# Side-chain edits at the interface of a minibinder and a polyhydroxyalkanoic acid synthase

A largely helical surface that mixes nonpolar side chains with charged and polar ones poses a chemical problem: a binder must cover the former without stripping water from the latter and leaving them unpaired. The polyhydroxyalkanoic acid synthase from Sphingopyxis presented such a site to a 71-residue, three-helix minibinder.

Target sequence: MPSVRIAHDLPRAEVRRRMAARADDLVKLIPGGLGRVEHRWEHEDRMDFVIHAMGHSIASTAMVEDAALVIDFDLPAGLGFVRPMIEGIIRQAGDKLLLEKR

Starting binder sequence: MEELIEEYVQLFATGKATMKEAEKLARKMEKGIKKEEREGKLSEEVRRQAYFVIDLGRHFLKRYNELFPDN

Co-folded model of the target and the binder:
Amino acid sequence: MPSVRIAHDLPRAEVRRRMAARADDLVKLIPGGLGRVEHRWEHEDRMDFVIHAMGHSIASTAMVEDAALVIDFDLPAGLGFVRPMIEGIIRQAGDKLLLEKR
Amino acid sequence: MEELIEEYVQLFATGKATMKEAEKLARKMEKGIKKEEREGKLSEEVRRQAYFVIDLGRHFLKRYNELFPDN
């Protein structure tokens, strides 16, 4: 199961706070205009979300752990070739989100 | 063209892509697309893949730099 691990040294509550506060900003990273990200906290450390972009729906899960934020996502058939690119994009944005000074 | 697509994908796979590096490759890809179309050598699938990654990378870096400006 593919996942992107973004290391952090923050309390879990702070990671959750940053994710909740920056949800609208993360939507803007999605190509295709307004960005159609639907998200739901399933419990305090897990957010499920679906990204609708370019005719595809990408089911994703963000999991907050003690030392990392872990992002899993399922790419539709035909998009396997961009998996490394999407992983790198997530890591690049996530590093800024979690390593940002207070 | 497929090799250029892979090179572009790998640039972003580093997690440290910059606008300068990405635009250099994107412009090279655009020139290559036009050349291969003139020569009848470009499949529709490869053309779609090339524009897909170019659009994704340009959009991401534009928004990323707006949300997280350096310094």
């Amino acid at each position: 199961m593919p996942s992107v691990r973004i290391a952090h040294d923050l309390p879990r509550a702070e990671v959750r706070r940053r994710m909740a506060a920056r949800a609208d900003d993360l939507v803007k990273l999605i190509p295709g205009g307004l960005g159609r990200v639907e998200h739901r906290w399933e419990h305090e450390d897990r957010m499920d979300f679906v990204i609708h972009a370019m005719g595809h729906s990408i089911a994703s899960t963000a999991m907050v752990e003690d030392a990392a934020l872990v992002i899993d996502f399922d790419l539709p058939a035909g998009l396997g070739f961009v998996r490394p690119m999407i992983e790198g994009i997530i890591r690049q944005a996530g590093d800024k989100l979690l390593l940002e000074k207070r | 063209m497929e090799e250029l697509i892979e090179e572009y994908v790998q640039l972003f796979a580093t997690g440290k892509a910059t606008m300068k590096e990405a635009e250099k490759l994107a412009r090279k890809m655009e020139k290559g697309i036009k050349k291969e179309e003139r020569e009848g050598k470009l499949s529709e699938e490869v053309r779609r893949q090339a524009y897909f990654v170019i659009d994704l990378g340009r959009h991401f870096l534009k928004r990323y730099n707006e949300l997280f400006p350096d310094n």

All structures and outcomes were computed, and none was confirmed by experiment.

In the starting model, binder helix 1 lay against target Phe81, Pro84, Met85 and Ile89, and the following loop made backbone hydrogen bonds to target Gln92. Helix 3 shared much of that surface and also reached the target segment from Asp25 to Pro31. Each variant was built on the incumbent, the best design at that point. Edited positions always belong to the binder, and their contact partners to the target.

## 1. Q10K and A13R

The variant carrying Q10K and A13R was predicted to bind on par with the starting design, which remained the incumbent. In helix 1, Lys10 lost the marginal contact that glutamine had made with target Pro84, while Arg13 rested against that proline as alanine had. Neither new charge found a partner.

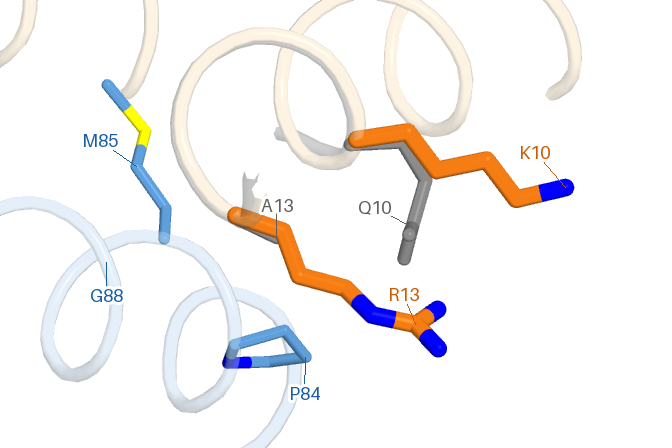
A13R and Q10K near target Pro84, Met85 and Gly88, with old side chains in gray, new ones in orange and target residues in blue. The close-ups each come from a single predicted structure, whose polar contacts are dashed; the discussion ignores those that don't recur across predictions.

## 2. Q10D, F12I and F60V

Together, Q10D, F12I and F60V appeared to hurt predicted binding and were dropped. Asp10 made no stable contact. Ile12 kept target Met85 but lost Ile89, and Val60 in helix 3 kept Ile89 but lost Leu29 and Gln92. The backbone hydrogen bonds from binder Lys16 and Ala17 to Gln92 also disappeared. The smaller side chains probably underfilled the space that the two rings had occupied.

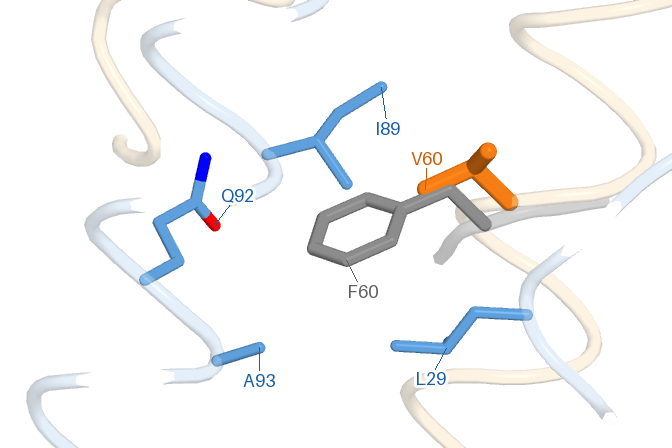
F60V with target Leu29, Ile89, Gln92 and Ala93.

## 3. M19P, A22S and G32Q

M19P, A22S and G32Q amounted to a neutral change in the prediction and were not retained. All three lay in helix 2 and had no lasting contact with the target before or after, which plausibly explains the indifference.

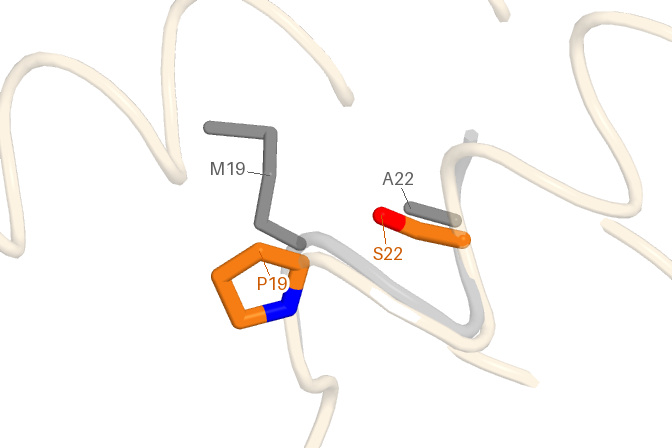
M19P and A22S, with no target residue close enough to be drawn.

## 4. L56F, Y64L and L67I

After L56F, Y64L and L67I, the binder was predicted to hold the target more tightly, and this helix 3 variant became the incumbent. Phe56 kept target Pro31 and Ile89 and reached Ile86 in place of Met85, although later models showed it touching both. Leu64 retained Gln92, Ala93 and Lys96 and added Leu29, while Ile67 still met Asp25 and Leu29. Better nonpolar fit may have outweighed the lost hydrogen bond from binder Lys16 to Gln92, but no single edit could be credited.

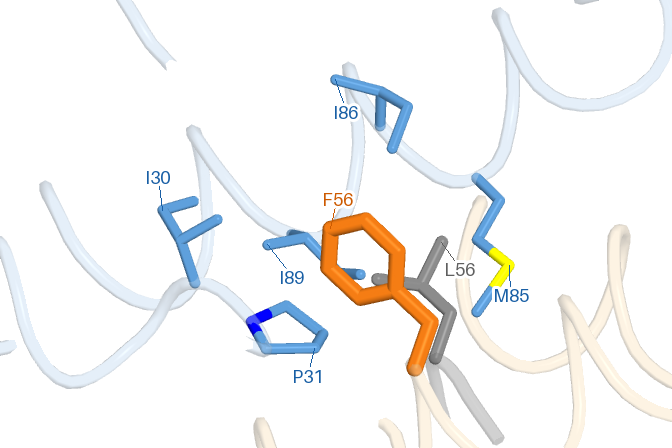
L56F with target Ile30, Pro31, Met85, Ile86 and Ile89.

## 5. R63E and F68W

With R63E and F68W, modelled binding was likely tighter than the incumbent's, and both edits were carried forward. In the C-terminal loop, Phe68 had by now been touching target Arg22, Lys96, Leu97 and Glu100. The larger Trp68 kept these, added Leu26 and formed a hydrogen bond to Glu100. Glu63 met target Lys28 and Leu29 as arginine had, but may have relieved repulsion from the lysine. The two contributions were not separated.

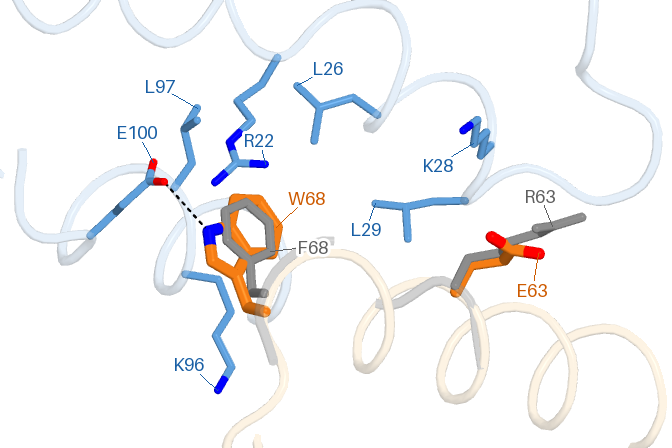
F68W and R63E with target Arg22, Leu26, Lys28, Leu29, Lys96, Leu97 and Glu100.

## 6. F12K and G57T

F12K and G57T seemed to hurt predicted binding severely and were discarded. Lys12 still lay against target Met85 and Ile89, probably at the cost of placing a charge on a nonpolar surface. Thr57 lost the glycine's faint contact with Met85. The binder shifted on the target, and its Phe56 left Pro31 and Ile86 for Met54 while its Val53 lost Met85.

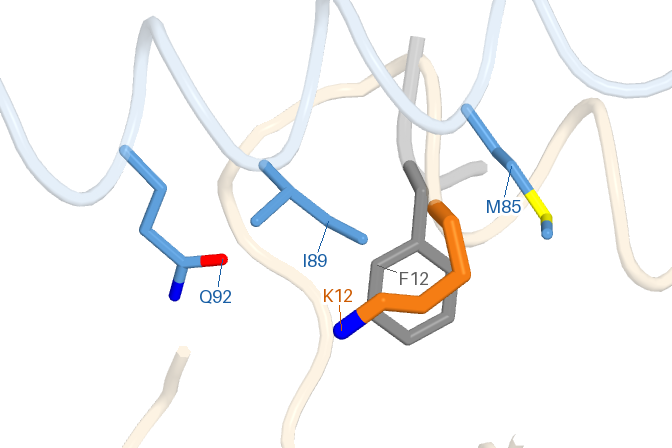
F12K with target Met85, Ile89 and Gln92.

## 7. K16H and F52W

The computed effect of K16H and F52W was neutral, so the incumbent stood. His16 in the loop only grazed target Gln92, as lysine had. Trp52 kept Leu79 and Val82 and added Met54, suggesting that this part of helix 3 had room for a larger ring but gained little from it.

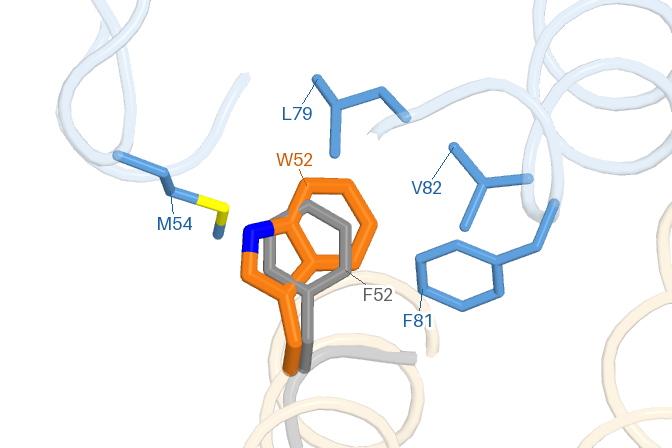
F52W with target Met54, Leu79, Phe81 and Val82.

## 8. F52G, F56Y and D70H

After F52G, F56Y and D70H, the binder was expected to hold the target more loosely than the incumbent, which was kept. Gly52 gave up target Leu79 and Val82. Tyr56 lost Ile86 and Ile89 while gaining Ala53, and His70 forfeited the aspartate's salt bridge to Lys96. Any of these losses could have contributed.

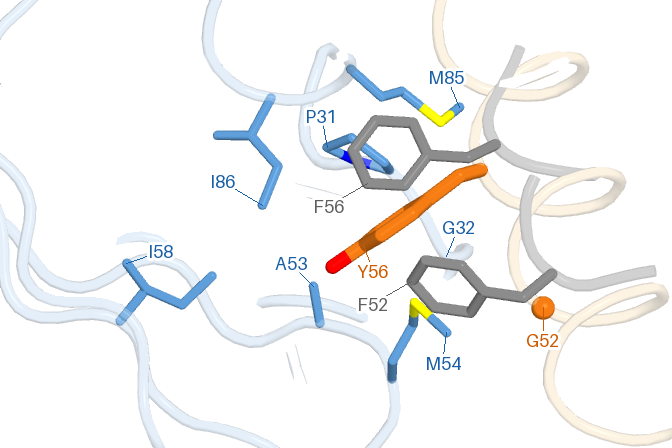
F56Y and F52G with target Pro31, Ala53, Met54, Met85 and Ile86.

## 9. A13S and F60Y

The A13S and F60Y variant was modelled as roughly level with the incumbent and did not replace it. Ser13 stayed against target Pro84. Tyr60 kept Leu29, Ile89 and Gln92, lost Ala93, and made hydrogen bonds to Gln92 and the Ile89 backbone. Those bonds may only have repaid the cost of removing water from the hydroxyl.

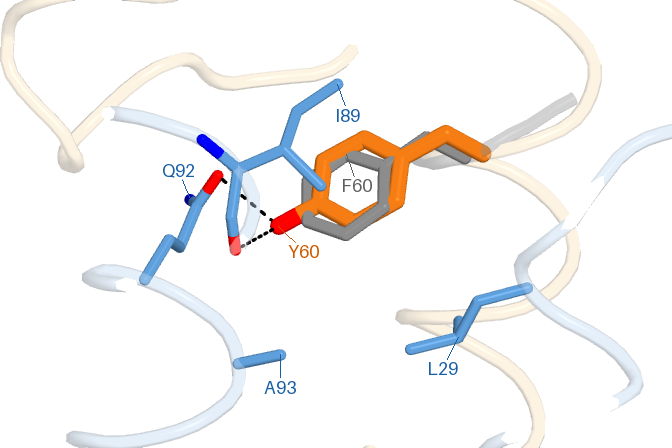
F60Y with target Leu29, Ile89, Gln92 and Ala93.

## 10. Y8F, F12M and F60L

Y8F, F12M and F60L appeared to weaken predicted binding greatly and were rejected. Phe8 still touched target Met85, and Met12 both Met85 and Ile89. Leu60, however, kept only Ile89, losing Leu29, Gln92 and Ala93. Nearby, binder Phe56 lost Ile89 and binder Leu64 lost Leu29. The contacts pointed to the missing ring at position 60, although the other edits could not be excluded.

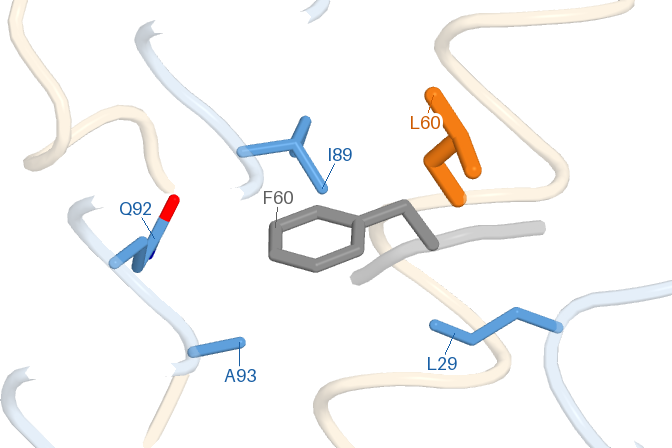
F60L with target Leu29, Ile89, Gln92 and Ala93.

## 11. F12I, F52A and G57L

F12I, F52A and G57L were a large predicted setback, leaving the incumbent in place. Ile12 again fell short of target Ile89, Ala52 lost Leu79 and Val82, and Leu57 found no stable partner. Binder Ile5 and Gln49 also came away from target Phe81. Removing two rings probably loosened both contacting helices.

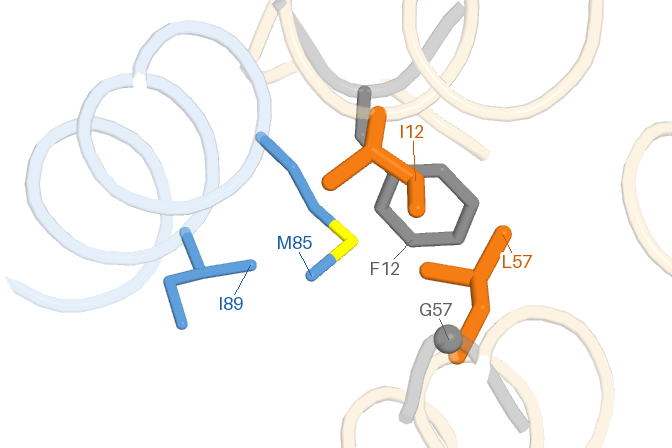
F12I and G57L with target Met85 and Ile89.

## 12. F56L, E63S and L64R

After F56L, E63S and L64R, the modelled grip was far looser than the incumbent's, and the edits were dropped. Leu56 lost target Ile86, and Ser63 exchanged packing against Lys28 for a hydrogen bond to its backbone. Arg64 bonded to Gln92 but abandoned Leu29, Ala93 and Lys96. The new polar contacts apparently did not make up for the lost packing.

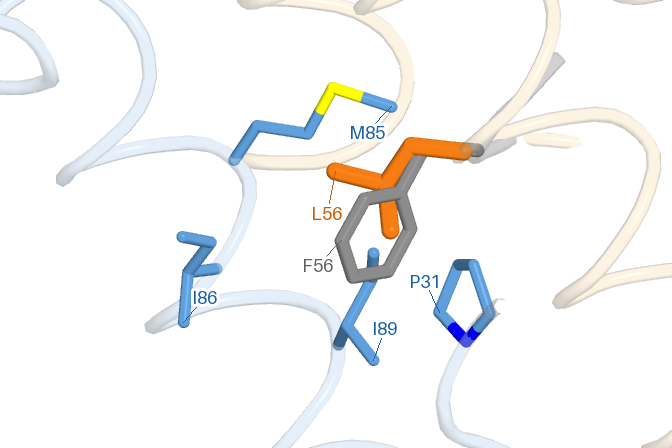
F56L with target Pro31, Met85, Ile86 and Ile89.

## 13. V9F, F12S and F60Y

With V9F, F12S and F60Y, computed binding was likely looser, and the incumbent stayed. Phe9 added target Phe81 and Val82, but binder Ile5 and Val53 lost Phe81. Ser12 no longer reached Ile89, and Tyr60 left Leu29, Gln92 and Ala93 for Met85. Since tyrosine had been tolerated in variant 9, the helix 1 edits were the more likely cause.

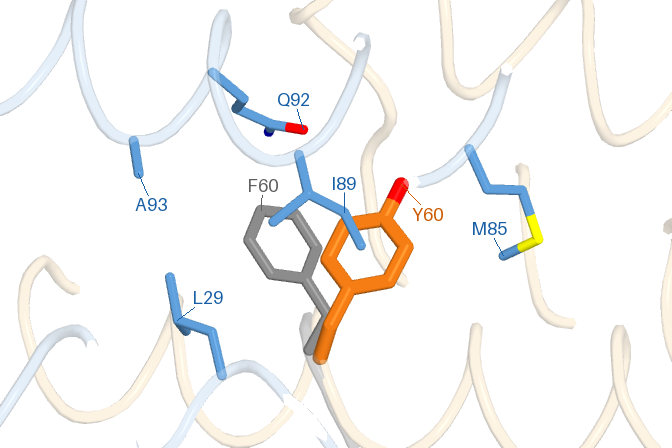
F60Y with target Leu29, Met85, Ile89, Gln92 and Ala93.

## 14. V9I and G15R

V9I and G15R seemed to impair predicted binding and were set aside. Ile9 traded target Pro84 for Phe81. In the loop, where glycine had only brushed Gly88 and Gln92, Arg15 met Arg91 and formed a salt bridge with Asp95. Binder Ala17 lost its backbone hydrogen bond to Gln92, so the arginine may have disturbed the loop.

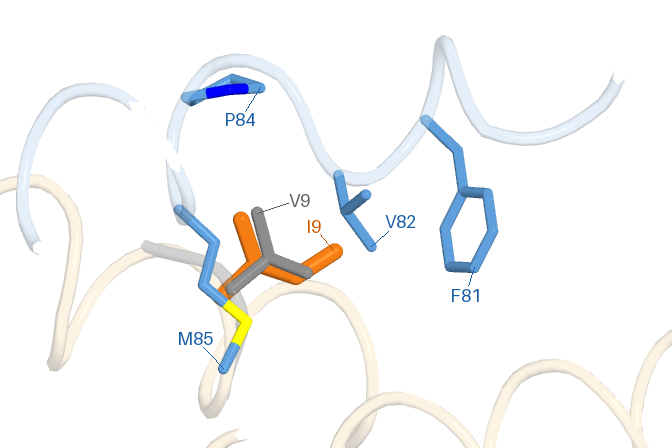
V9I with target Phe81, Val82, Pro84 and Met85.

## 15. H59I and L64I

H59I and L64I registered as a computed setback and were not kept. Ile59 retained target Pro31 but lost Leu29 and the hydrogen bond to the Lys28 backbone, which a hydrocarbon side chain cannot make. Ile64, branched closer to the backbone than leucine, also lost Leu29. Both edits may thus have loosened the hold on one target segment.

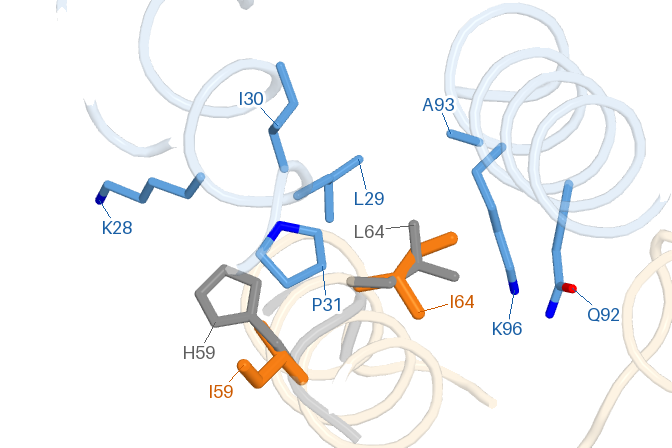
L64I and H59I with target Lys28, Leu29, Pro31, Gln92, Ala93 and Lys96.

## 16. Q49K, F56Y and L64Q

After Q49K, F56Y and L64Q, the binder was predicted to hold on more loosely, and the incumbent remained. Lys49 still touched target Phe81, and Tyr56 kept the phenylalanine's partners. Gln64 gained a hydrogen bond to Gln92 but lost Leu29 and Ala93, again suggesting that a polar side chain fitted poorly there.

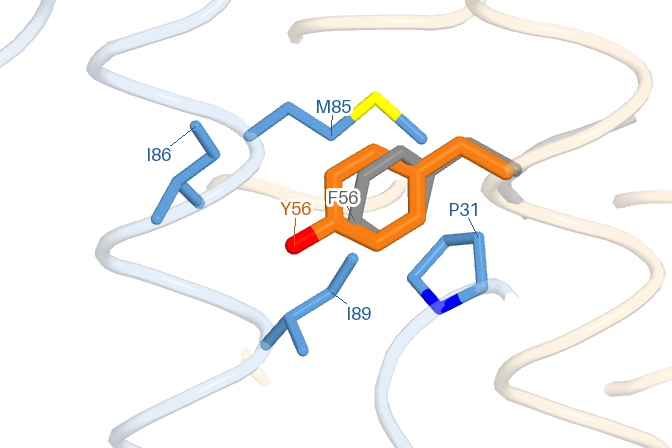
F56Y with target Pro31, Met85, Ile86 and Ile89.

## 17. Q49I and F56Y

The Q49I and F56Y variant was modelled as likely looser than the incumbent and was discarded. Ile49 kept target Phe81, whereas Tyr56 lost Ile86. Binder Ile5 and Val53 lost Phe81, and binder Phe52 lost Leu79. A hydroxyl may be unwelcome in the nonpolar surroundings of position 56, although F56Y was never tested alone.

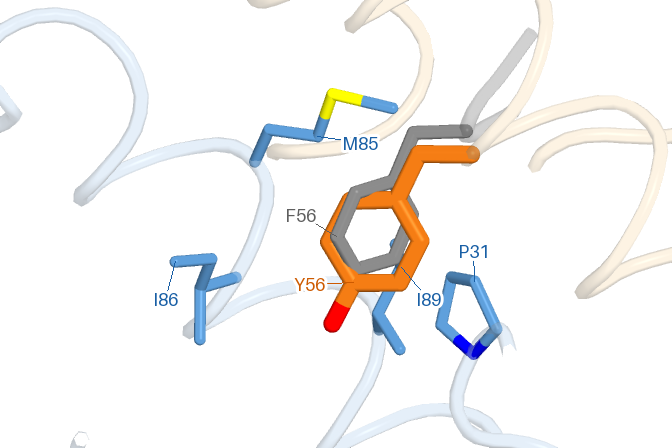
F56Y beside target Pro31, Met85, Ile86 and Ile89.

## 18. V9I and F56L

V9I and F56L appeared neutral for predicted binding and were not adopted. Ile9 gained target Phe81 as binder Ile5 lost it, and Leu56 gave up only Ile86. Unless the two edits offset each other, this suggested that the declines in variants 12 and 14 arose mainly from the accompanying edits.

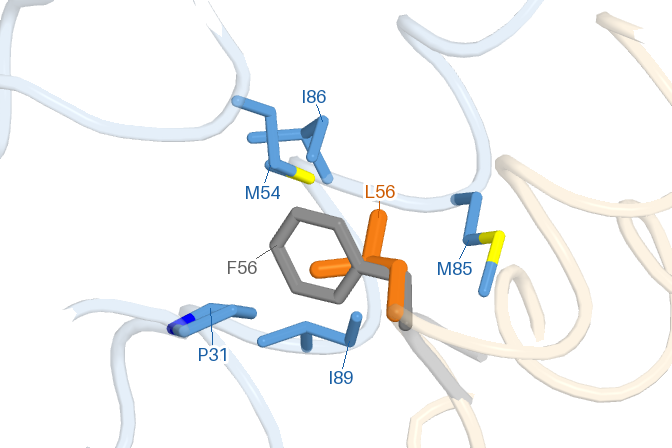
F56L with target Pro31, Met54, Met85, Ile86 and Ile89.

## The final design and the target's preferences

The best design was variant 5, which combined L56F, R63E, Y64L, L67I and F68W. Its interface was modelled with confidence, and it was predicted to bind better than the start.

Final binder sequence: MEELIEEYVQLFATGKATMKEAEKLARKMEKGIKKEEREGKLSEEVRRQAYFVIDFGRHFLKELNEIWPDN

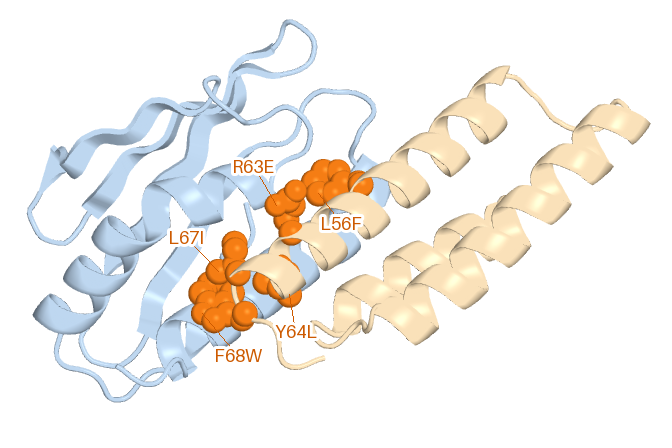
The final complex, with the target in pale blue, the binder in pale orange and side chains that differ from the start as orange spheres.

The predictions favored an aromatic core: binder Phe12 over target Met85 and Ile89, phenylalanine or tyrosine at binder position 60 between Leu29 and Ile89, and phenylalanine or tryptophan at 52 against Leu79 and Val82. Position 56 suited phenylalanine or leucine, and position 64 suited a leucine bridging target Leu29 and Ala93. Around this core, they favored keeping the hydrogen bonds of binder Ala17 and His59, together with Glu63 beside target Lys28, Trp68 reaching Leu26 and Glu100, and Asp70 paired with Lys96.

Although the edits came in groups, the predictions consistently argued against replacing binder Phe12, removing the rings at 52 or 60, placing tyrosine at 56, or putting arginine or glutamine at 64. Added hydrogen bonds and salt bridges brought no predicted gain where they came at the expense of existing packing.